# Fitting an antibody to a charged helical surface

A surface rich in lysine, arginine and carboxylates is awkward to bind. Its charges are comfortable in water, and a partner that covers them must repay the lost hydration with hydrogen bonds, salt bridges or close packing. That is the problem posed by this site on an HTH domain protein from Lachnoanaerobaculum saburreum.

Target sequence: MYDKEGNKEGNKEGNKDVSYSDLNETQKVILQAIKNNPNITKREIQEKIGKGKTAVDRGISNLKEKGYIEHIGSNRTGYWKILR

Starting antibody Fv: VH: EVQLLESGGGLVQPGGSLRLSCGASGFTVGNYRMSWVRQAPQKGLEWVSGIIAFVGTTNYADSVKGRFTISRDNSRNTVYLQMNSLRAEDTAIYYCAKGILYDDDDSGKLKDAPWGQGTLVTVSS VL: DIVMTQSPDSLAVSLGERATINCKSSQSLLDSFFERDSLAWYQQKPGQPPKVLISWASTRASGVPDRFSGSGSGTDFTLTINSLQAEDVAVYFCQQTGSYPRTFGQGTRLEIK

Computed backbone of the complex, before any changes:
């Protein structure tokens, strides 16, 4: 359907990304998934967004470096805290 | 496109103070982790301080804790390092660096990890 | 603090040959969430700032030639330069990026034999 109706006007909510203008669509979807469940697994994120492990790892790492999320606790038992 | 430029280095006596600046272009500092790293003459690299610029959370190496303060001014797109109670061992080139980012495509490559050219701080009587 | 120890401190390698630089951390760098090691390699040529070569122990940065590769896991890591070129003369640093302070190894000076 998207390819039939053209670009962003069909997705009216696409222009509401001003608050996340430094994120691409994959990063926005990952961030929302983590906001909804800070203990979400990488496999659940992969299934939700239809992307492989490497793409999800890169997106999460970029969100961390951009200050959107922070790892709390030890490397083994921590969870992601939303900073923005 | 993405550039970092340090300034504010110079010669200062022990016990003195300096404020270093890192001006950024091509990105908004307030959206990233930023760091200061120093290198004494003919020596290795030492991580000095970092800031999560959006929230202002800071971290310091033990060697500078209590004497140095990292901060930022988002309106000027600039990161600062206030250095107080300077010692001879603080003599170094000070670099500003942005955190590592990855490309989201299948290339598997890093996207961006810029460093500035550095500014020299000399602490000598 | 995590101590990063490189070996050797310096080495000389003939053009076209393989250079091997080792880095050891005082504790595991494995990130349990990513299942990747938080280890980066940097190249610093004279008069220049460091340039990142590799992160996550083995992920090459854009523009870095394929002759550079990283390997290892846990506490033991290796940077390998296959078919050494003249422009590879530099000091190489490893860095752990998983914990604050994000400490560096002492550096390894690479020269042409």
């Amino acid at each position: 359907m998207y390819d039939k109706e053209g670009n962003k006007e069909g997705n009216k909510e696409g222009n509401k990304d001003v608050s996340y203008s430094d994120l691409n669509e994959t990063q926005k979807v990952i961030l929302q998934a983590i906001k909804n469940n800070p203990n979400i697994t990488k496999r659940e994120i992969q299934e939700k967004i239809g992307k492989g492990k490497t793409a999800v790892d890169r997106g999460i790492s970029n969100l961390k470096e951009k200050g959107y999320i922070e790892h709390i606790g030890s490397n083994r038992t921590g969870y992601w805290k939303i900073l923005r | 496109e993405v550039q970092l430029l340090e300034s504010g280095g110079g010669l200062v006596q022990p016990g003195g103070s300096l404020r270093l600046s890192c001006g950024a272009s091509g990105f908004t500092v307030g959206n990233y982790r930023m760091s200061w790293v120093r290198q004494a003459p003919q020596k290795g690299l030492e991580w000095v301080s970092g800031i999560i610029a959006f929230v202002g959370t800071t971290n310091y190496a033990d060697s500078v804790k209590g004497r140095f303060t990292i901060s930022r001014d988002n309106s000027r797109n600039t990161v600062y390092l206030q250095m107080n109670s300077l010692r001879a061992e603080d003599t170094a080139i000070y670099y500003c660096a942005k955190g590592i980012l990855y490309d989201d495509d299948d290339s598997g490559k890093l996207k961006d990890a810029p460093w500035g050219q550095g500014t020299l701080v000399t602490v000598s009587s | 603090d995590i101590v990063m120890t490189q070996s050797p401190d310096s080495l000389a390698v003939s053009l076209g040959e393989r250079a091997t630089i080792n880095c050891k951390s005082s504790q595991s760098l494995l990130d349990s969430f990513f299942e990747r090691d938080s280890l980066a390699w940097y190249q610093q040529k004279p008069g220049q700032p460091p340039k990142v070569l590799i992160s996550w122990a083995s992920t090459r940065a854009s523009g870095v030639p394929d002759r550079f590769s990283g390997s290892g896991s846990g506490t033991d890591f290796t940077l390998t330069i296959n078919s050494l070129q003249a422009e590879d003369v530099a000091v190489y640093f490893c860095q752990q990026t998983g914990s604050y302070p994000r400490t560096f190894g002492q550096g390894t000076r690479l020269e042409i034999k």

Structures and binding effects here all come from computational prediction, so they are presumably sensible guesses and have not been measured. Antibody residues are marked heavy or light and numbered sequentially along each chain. Each mutant is made from the running best, initially the starting design, and replaces it only if predicted to bind better.

## Mutant 1

Is heavy Tyr102Ser + Asp103Asn predicted to be a poorer binder than the running best? In CDR-H3, heavy Tyr102 lies against target Arg58 and Ser61 and makes a backbone hydrogen bond to Asn62. Heavy Asp103 only grazes target Arg58.

Prediction: Yes, a poorer binder. No reliable complex emerges. Losing the ring's packing is a plausible cause, though the two mutations cannot be separated.

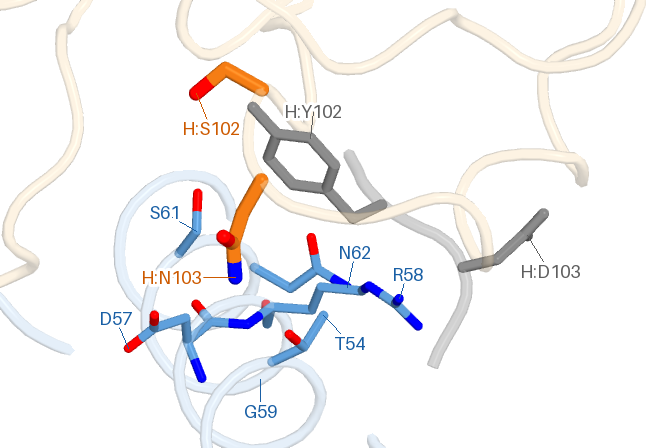
Heavy Tyr102Ser + Asp103Asn is overlaid on the earlier pose near target Arg58, Ser61 and Asn62, with old side chains gray, new ones orange and target residues blue. Each close-up shows one of several predicted models, with close polar atoms joined by dashes; the text counts only contacts that most of the models share.

## Mutant 2

Is the interaction likely to be reinforced by heavy Tyr32Trp + light Arg102Asn? Heavy Tyr32 rests on target Lys66, while light Arg102 has no consistent contact.

Prediction: No, likely undermined. The antibody's placement becomes uncertain. The larger indole may fit poorly beside target Lys66, but either mutation could be responsible.

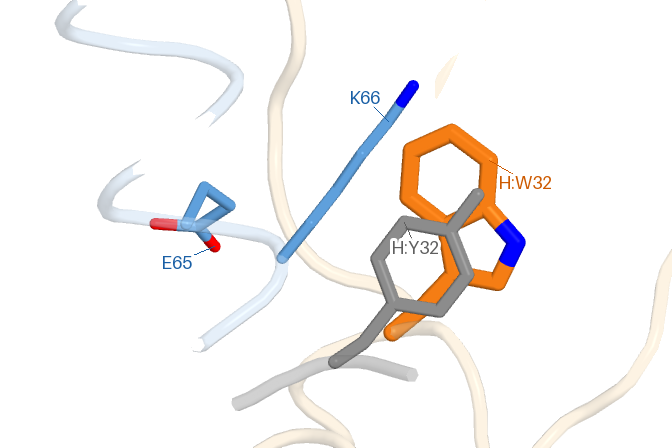
Heavy Tyr32Trp is shown with target Glu65 and Lys66.

## Mutant 3

For predicted binding, is heavy Leu101Met + light Arg36Phe an upgrade or a downgrade? Heavy Leu101 nestles against target Asn62, Glu65 and Lys66. Light Arg36 forms a salt bridge with target Asp57 but sits near the target's positive Lys53.

Prediction: Neither; a sideways move, so the starting design stays. Methionine, also nonpolar, keeps leucine's partners, while light Phe36 makes no lasting contact. The pose shifts, with heavy Tyr102 gaining packing and light Phe33 and Phe34 losing some. These changes may offset one another.

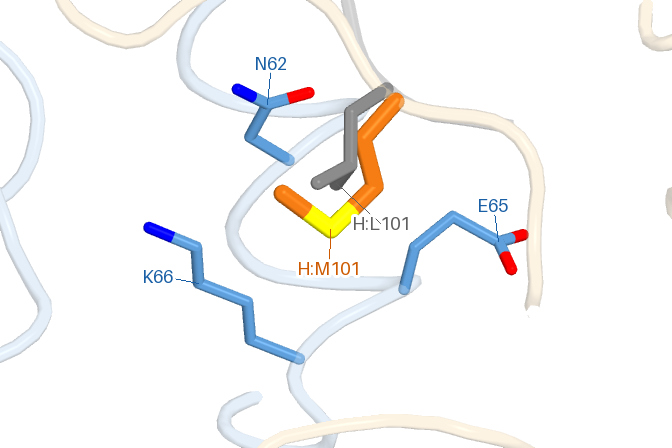
Heavy Leu101Met is shown with target Asn62, Glu65 and Lys66.

## Mutant 4

Is heavy Gly30Asn + light Arg36Lys expected to be a poorer binder than the running best? Heavy Gly30 skims target Arg84, and light Arg36 pairs with target Asp57 close to Lys53.

Prediction: No, a better binder, and both mutations carry forward. Heavy Asn30 still only skims the target, and light Lys36 gives up both the salt bridge and the repulsion. In the shifted pose, light Phe34 gains packing against target Lys64 but loses a backbone hydrogen bond to Lys42. Light Trp56 loses some packing, and heavy Lys111 approaches target Lys66. The salt bridge seems dispensable, but these mixed changes do not clearly explain the gain.

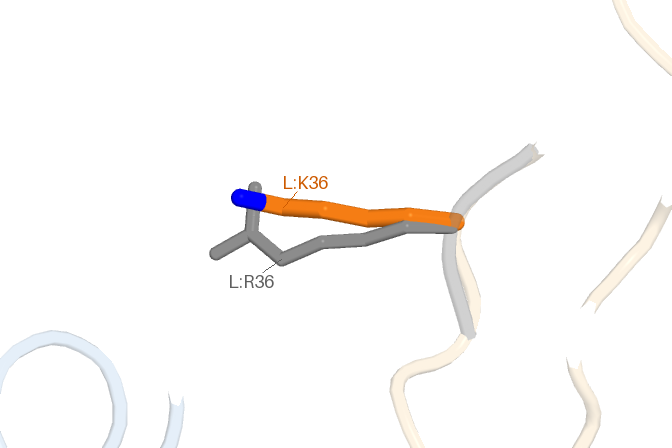
Light Arg36Lys is shown with the old binder overlaid on the new pose and no target residue close enough to draw.

## Mutant 5

Is the interaction likely to be reinforced by heavy Thr58Tyr + light Ser32Thr + light Phe33Val + light Tyr100Leu? Only light Phe33, in CDR-L1, has steady contacts: it packs against target Lys42, Ile60 and Trp80, and its backbone hydrogen-bonds to that lysine.

Prediction: No, likely undermined severely. No dependable pose is found. Valine may be too short for this largely nonpolar patch, although three other mutations cloud the inference.

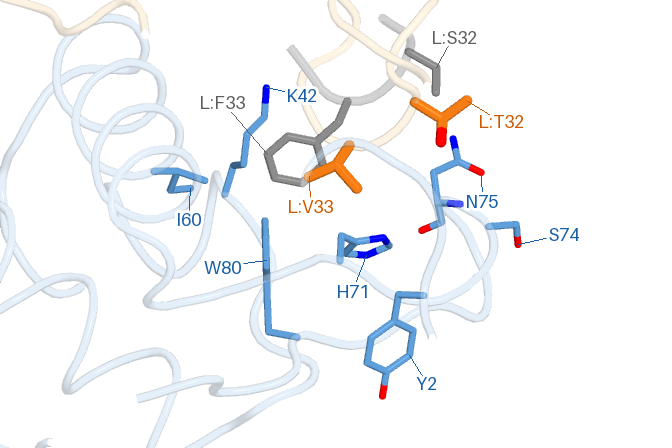
Light Phe33Val + Ser32Thr is shown with target Lys42, Ile60, Asn75 and Trp80.

## Mutant 6

For predicted binding, is heavy Thr58Glu + heavy Asp104Tyr + light Ser32Ile + light Tyr100Asn an upgrade or a downgrade? Heavy Asp104 hydrogen-bonds to target Gln27, and the others have no regular partner.

Prediction: A large downgrade. The binding geometry is unresolved. A bulky tyrosine may disrupt aspartate's hydrogen bond, but its effect is not isolated.

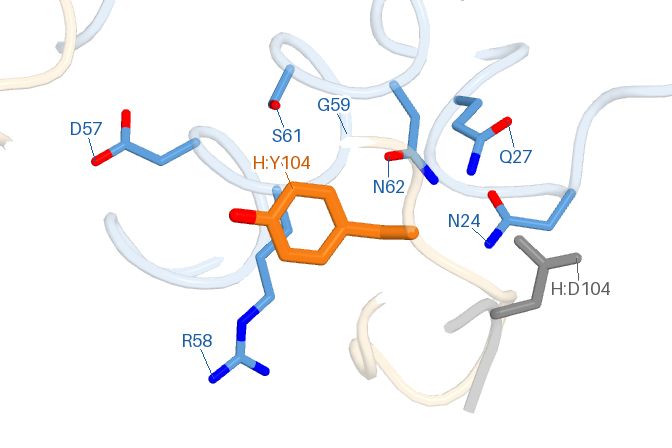
Heavy Asp104Tyr is overlaid on the earlier pose near target Asn24 and Gln27.

## Mutant 7

Is heavy Tyr32Asn + light Phe33Tyr predicted to be a poorer binder than the running best? Heavy Tyr32 touches target Lys66, and light Phe33 sits among target Lys42, Ile60 and Trp80.

Prediction: Yes, a poorer binder. There is no trustworthy pose to inspect. Removing one ring may cost packing, while adding a hydroxyl to the other may bury a polar group without a partner.

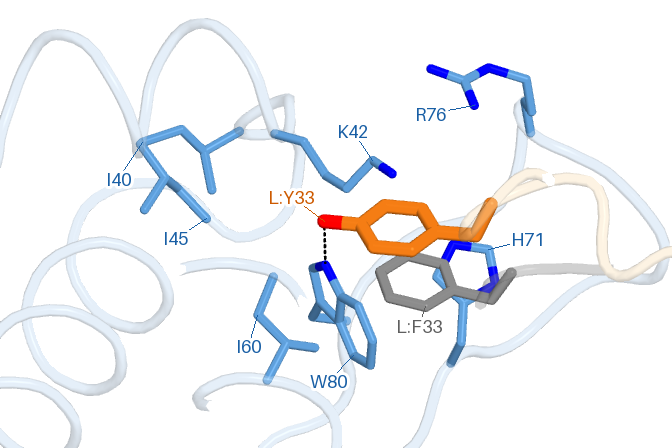
Light Phe33Tyr is shown with target Lys42, Ile60, His71 and Trp80.

## Mutant 8

Is the interaction likely to be reinforced by heavy Tyr32Trp + Phe54Gln + Ile100Asn + Asp104Ser? In that order, the original residues rest on target Lys66, pack against Arg84, graze Glu65 and hydrogen-bond to Gln27.

Prediction: No, likely undermined greatly. The complex cannot be placed with confidence. All three heavy loops change, so several losses may add up.

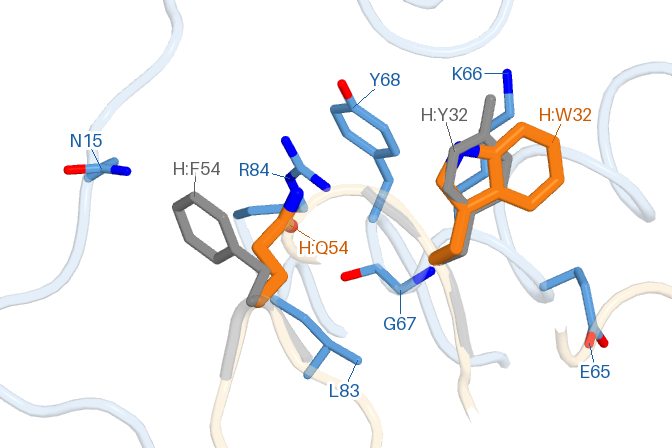
Heavy Phe54Gln + Tyr32Trp is overlaid on the earlier pose near target Lys66, Leu83 and Arg84.

## Mutant 9

For predicted binding, is heavy Phe54Ser an upgrade or a downgrade? This CDR-H2 ring lies against target Arg84.

Prediction: A downgrade. Serine instead hydrogen-bonds to the backbone of target Gly67. The pose shifts, and heavy Arg33 switches its salt bridge from target Glu65 to Glu70. The new bond apparently fails to repay the lost packing.

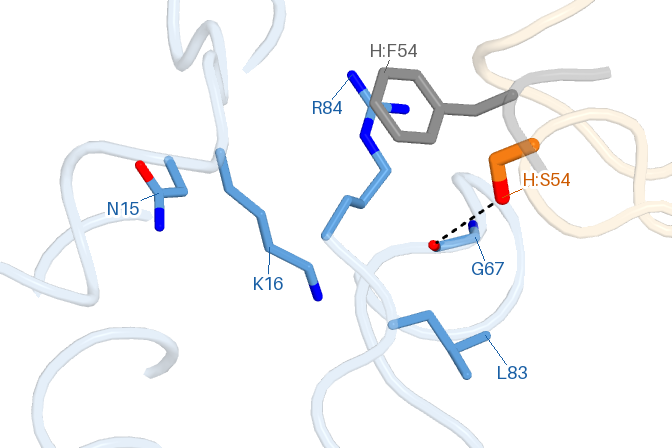
Heavy Phe54Ser is shown with target Gly67, Leu83 and Arg84.

## Mutant 10

Is heavy Thr28Ile + heavy Phe54Ser + light Ser38Arg + light Thr59Ile expected to be a poorer binder than the running best? Only heavy Phe54 has a steady partner, target Arg84.

Prediction: No, a better binder, and all four mutations carry forward. In the shifted pose, heavy Ser54 packs against target Arg84. Neither isoleucine makes steady contact, and light Arg38 sits near the like-charged target Lys64. Since the serine alone fares worse, one or more of its companions presumably compensates, perhaps by favoring a pose that preserves its packing.

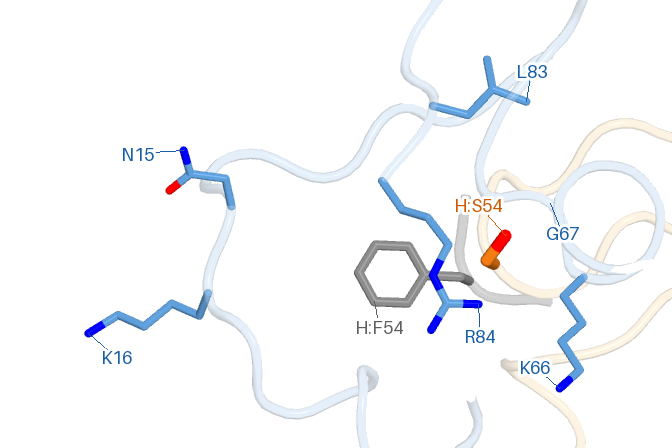
Heavy Phe54Ser is shown with target Lys66, Gly67 and Arg84.

## Mutant 11

Is the interaction likely to be reinforced by heavy Tyr102Leu + light Phe33Val? Heavy Tyr102 engages target Arg58, Ser61 and Asn62. Light Phe33 now touches target His71 and Asn75 as well as Lys42, Ile60 and Trp80.

Prediction: No, likely undermined severely. No convincing pose remains. Both replacements are hydrophobic, which suggests that at least one position also needs a ring's size or flatness.

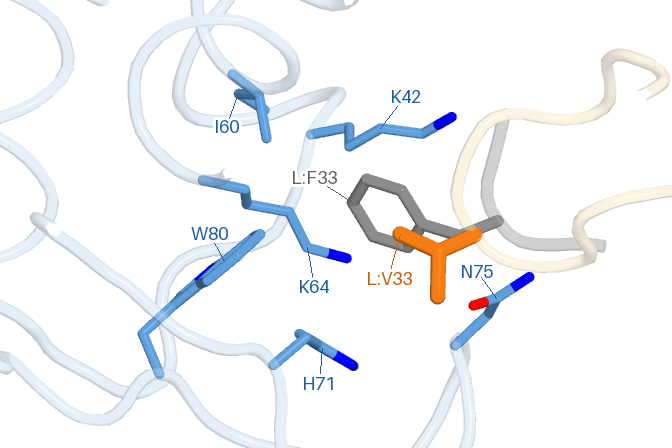
Light Phe33Val is overlaid on the earlier pose near target Lys42, Ile60, His71 and Trp80.

## Mutant 12

For predicted binding, is heavy Gly99Ala + Ile100Ala an upgrade or a downgrade? Both residues merely brush target Glu65.

Prediction: A large downgrade. The pose is uncertain, and such faint contacts do not explain the loss. Glycine's backbone freedom or isoleucine's bulk may help shape CDR-H3.

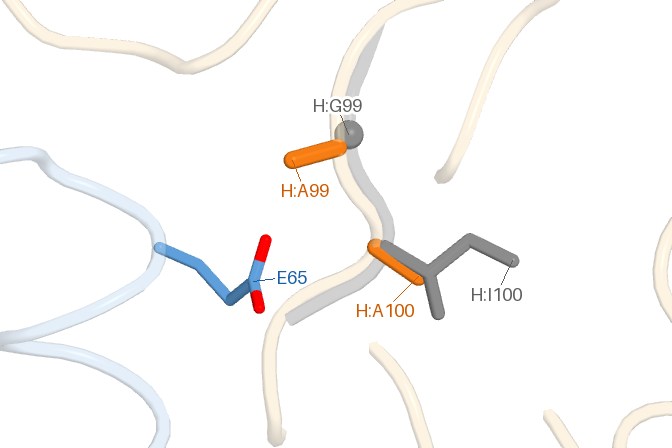
Heavy Gly99Ala + Ile100Ala is shown with target Glu65.

## Mutant 13

Is heavy Val55Asn + heavy Asn59Glu + heavy Gly108Gln + light Phe34Ser predicted to be a poorer binder than the running best? Heavy Val55 meets target Leu83, heavy Asn59 has no steady contact, and heavy Gly108 grazes target Arg58. Light Phe34 covers target Asp57, Ile60, Ser61 and Lys64.

Prediction: Yes, a far poorer binder. No reliable arrangement appears. Making two nonpolar contact residues polar may be costly, though no single mutation can be blamed.

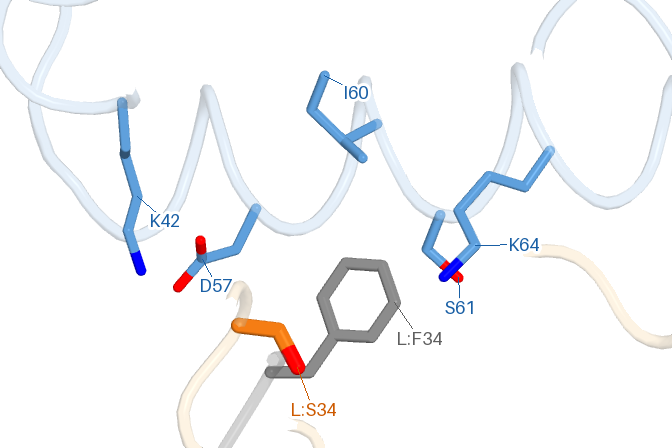
Light Phe34Ser is shown with target Asp57, Ile60, Ser61 and Lys64.

## Mutant 14

Is the interaction likely to be reinforced by heavy Tyr102Phe + light Phe34Tyr? The heavy ring, against target Arg58 and Ser61, loses a hydroxyl. The light ring, over target Asp57, Ile60, Ser61 and Lys64, gains one.

Prediction: No, likely undermined greatly. Heavy Phe102 keeps the same contacts, while light Tyr34 gains a hydrogen bond to the backbone of target Ser61 and loses packing against Lys64. These small changes hardly explain so large a drop. Burying the new hydroxyl may be expensive, or the removed one may matter in an unseen way.

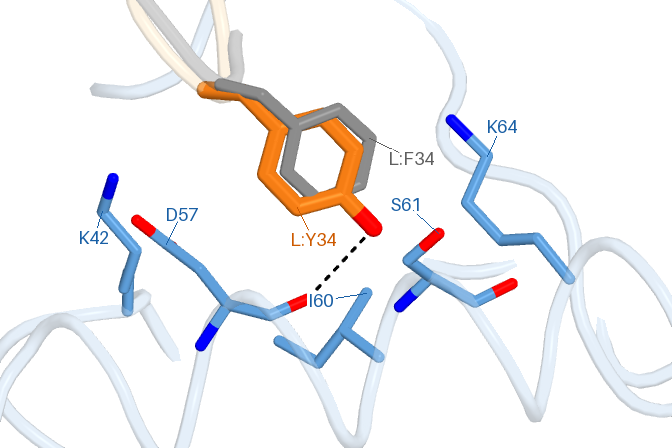
Light Phe34Tyr is shown with target Asp57, Ile60, Ser61 and Lys64.

## Mutant 15

For predicted binding, is heavy Gly56Tyr + light Phe34Gln an upgrade or a downgrade? Heavy Gly56 has no consistent contact, while light Phe34 spans the target helix from Asp57 to Lys64.

Prediction: A downgrade. Heavy Tyr56 finds no partner. Light Gln34 still touches target Ile60 and hydrogen-bonds, through side chain or backbone, with Lys42, Asp57, Ser61 and Lys64. As the pose shifts, light Asp31 gains a salt bridge to target Lys64 and light Glu35 loses one to target Lys53. Hydrogen bonds must compete with water, so they may be worth less here than the ring's packing.

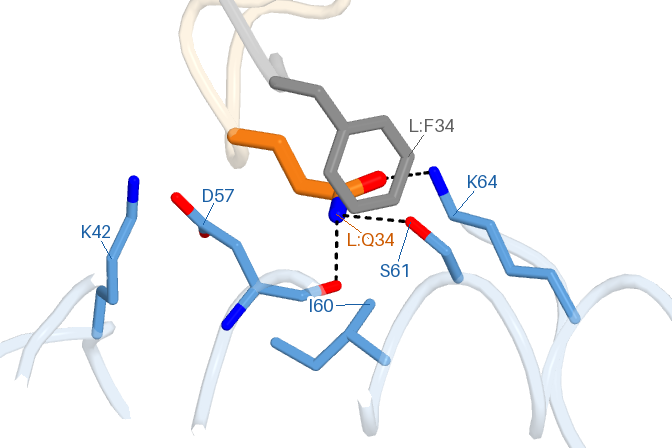
Light Phe34Gln is shown with target Lys42, Asp57, Ile60, Ser61 and Lys64.

## Mutant 16

Is heavy Ile100Asn + light Ser32Gly expected to be a poorer binder than the running best? Heavy Ile100 skims target Glu65, and the backbone of light Ser32 hydrogen-bonds to target Asn75.

Prediction: Yes, a far poorer binder. The pose is unresolved. Glycine could still make a backbone bond, so the cause may be a looser CDR-L1 or lost hydrophobic support in CDR-H3.

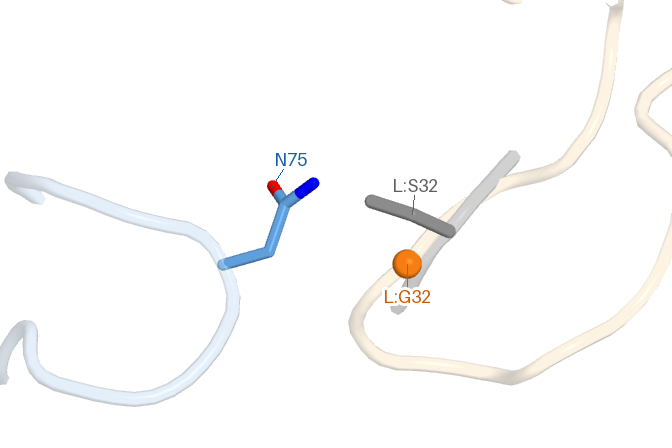
Light Ser32Gly is shown with target Asn75.

## Mutant 17

Is the interaction likely to be reinforced by light Arg102Trp? This CDR-L3 arginine has no persistent target contact.

Prediction: Yes, likely reinforced, and the mutation is kept. Tryptophan makes no steady contact either, but the pose shifts. Heavy Ser54 gains a hydrogen bond to the backbone of target Lys66, and heavy Arg33 loses one to the backbone of target Lys64. The benefit seems indirect, perhaps arising from the indole's packing within the antibody.

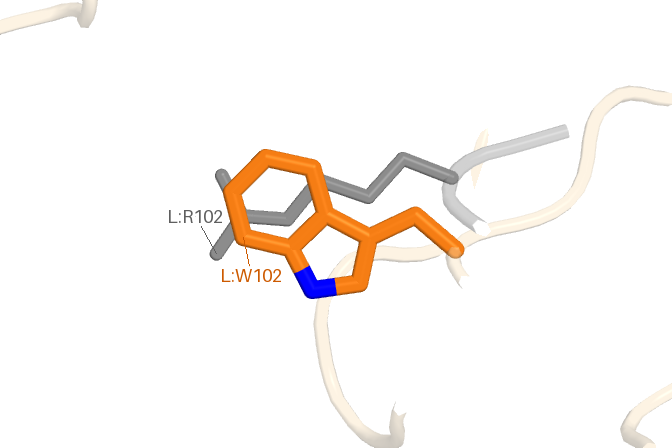
Light Arg102Trp is shown with no target residue close enough to draw.

## What the predictions favor

Mutant 17 is the overall best, carrying heavy Thr28Ile + Gly30Asn + Phe54Ser and light Arg36Lys + Ser38Arg + Thr59Ile + Arg102Trp. It is predicted to bind far better than the start, with moderate confidence in its modelled interface.

Final sequence: VH: EVQLLESGGGLVQPGGSLRLSCGASGFIVNNYRMSWVRQAPQKGLEWVSGIIASVGTTNYADSVKGRFTISRDNSRNTVYLQMNSLRAEDTAIYYCAKGILYDDDDSGKLKDAPWGQGTLVTVSS VL: DIVMTQSPDSLAVSLGERATINCKSSQSLLDSFFEKDRLAWYQQKPGQPPKVLISWASIRASGVPDRFSGSGSGTDFTLTINSLQAEDVAVYFCQQTGSYPWTFGQGTRLEIK

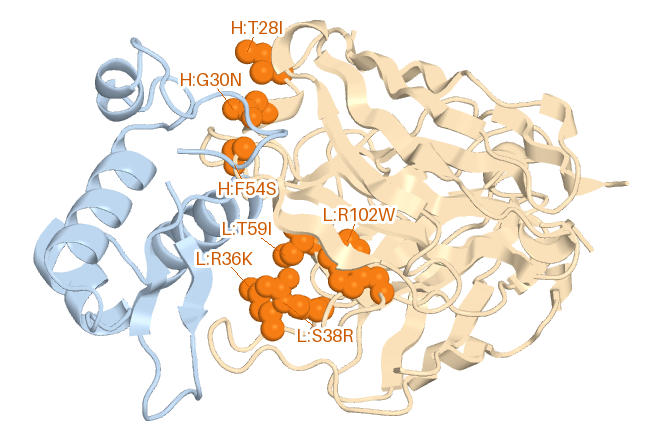
The whole final complex shows the target in pale blue, the antibody in pale orange and side chains that differ from the start as orange spheres.

Despite the target's many charges, the predictions favor aromatic packing at the center of the site. Light Phe33 meets target Lys42, Ile60, His71 and Trp80, light Phe34 covers target Asp57, Ile60, Ser61 and Lys64, and heavy Tyr102 lies against target Arg58 and Ser61. Beside them, leucine suits heavy position 101, where methionine also appears tolerable.

Around this center, the favored design pairs heavy Asp104 with target Asn24 and Gln27, positive heavy Arg33 with target Glu65, and nonpolar heavy Val55 with target Leu83. Heavy position 54 seems to need contact with target Arg84, which serine supplies only alongside other mutations. Tryptophan is favored at light position 102 even without a steady target contact.

The predictions discourage shrinking the three central rings, changing their hydroxyl groups or disturbing heavy Gly99 and Ile100, although each warning rests on combined mutations. They give little reason to trade ring packing for extra hydrogen bonds, or to preserve a salt bridge that sits beside a like charge.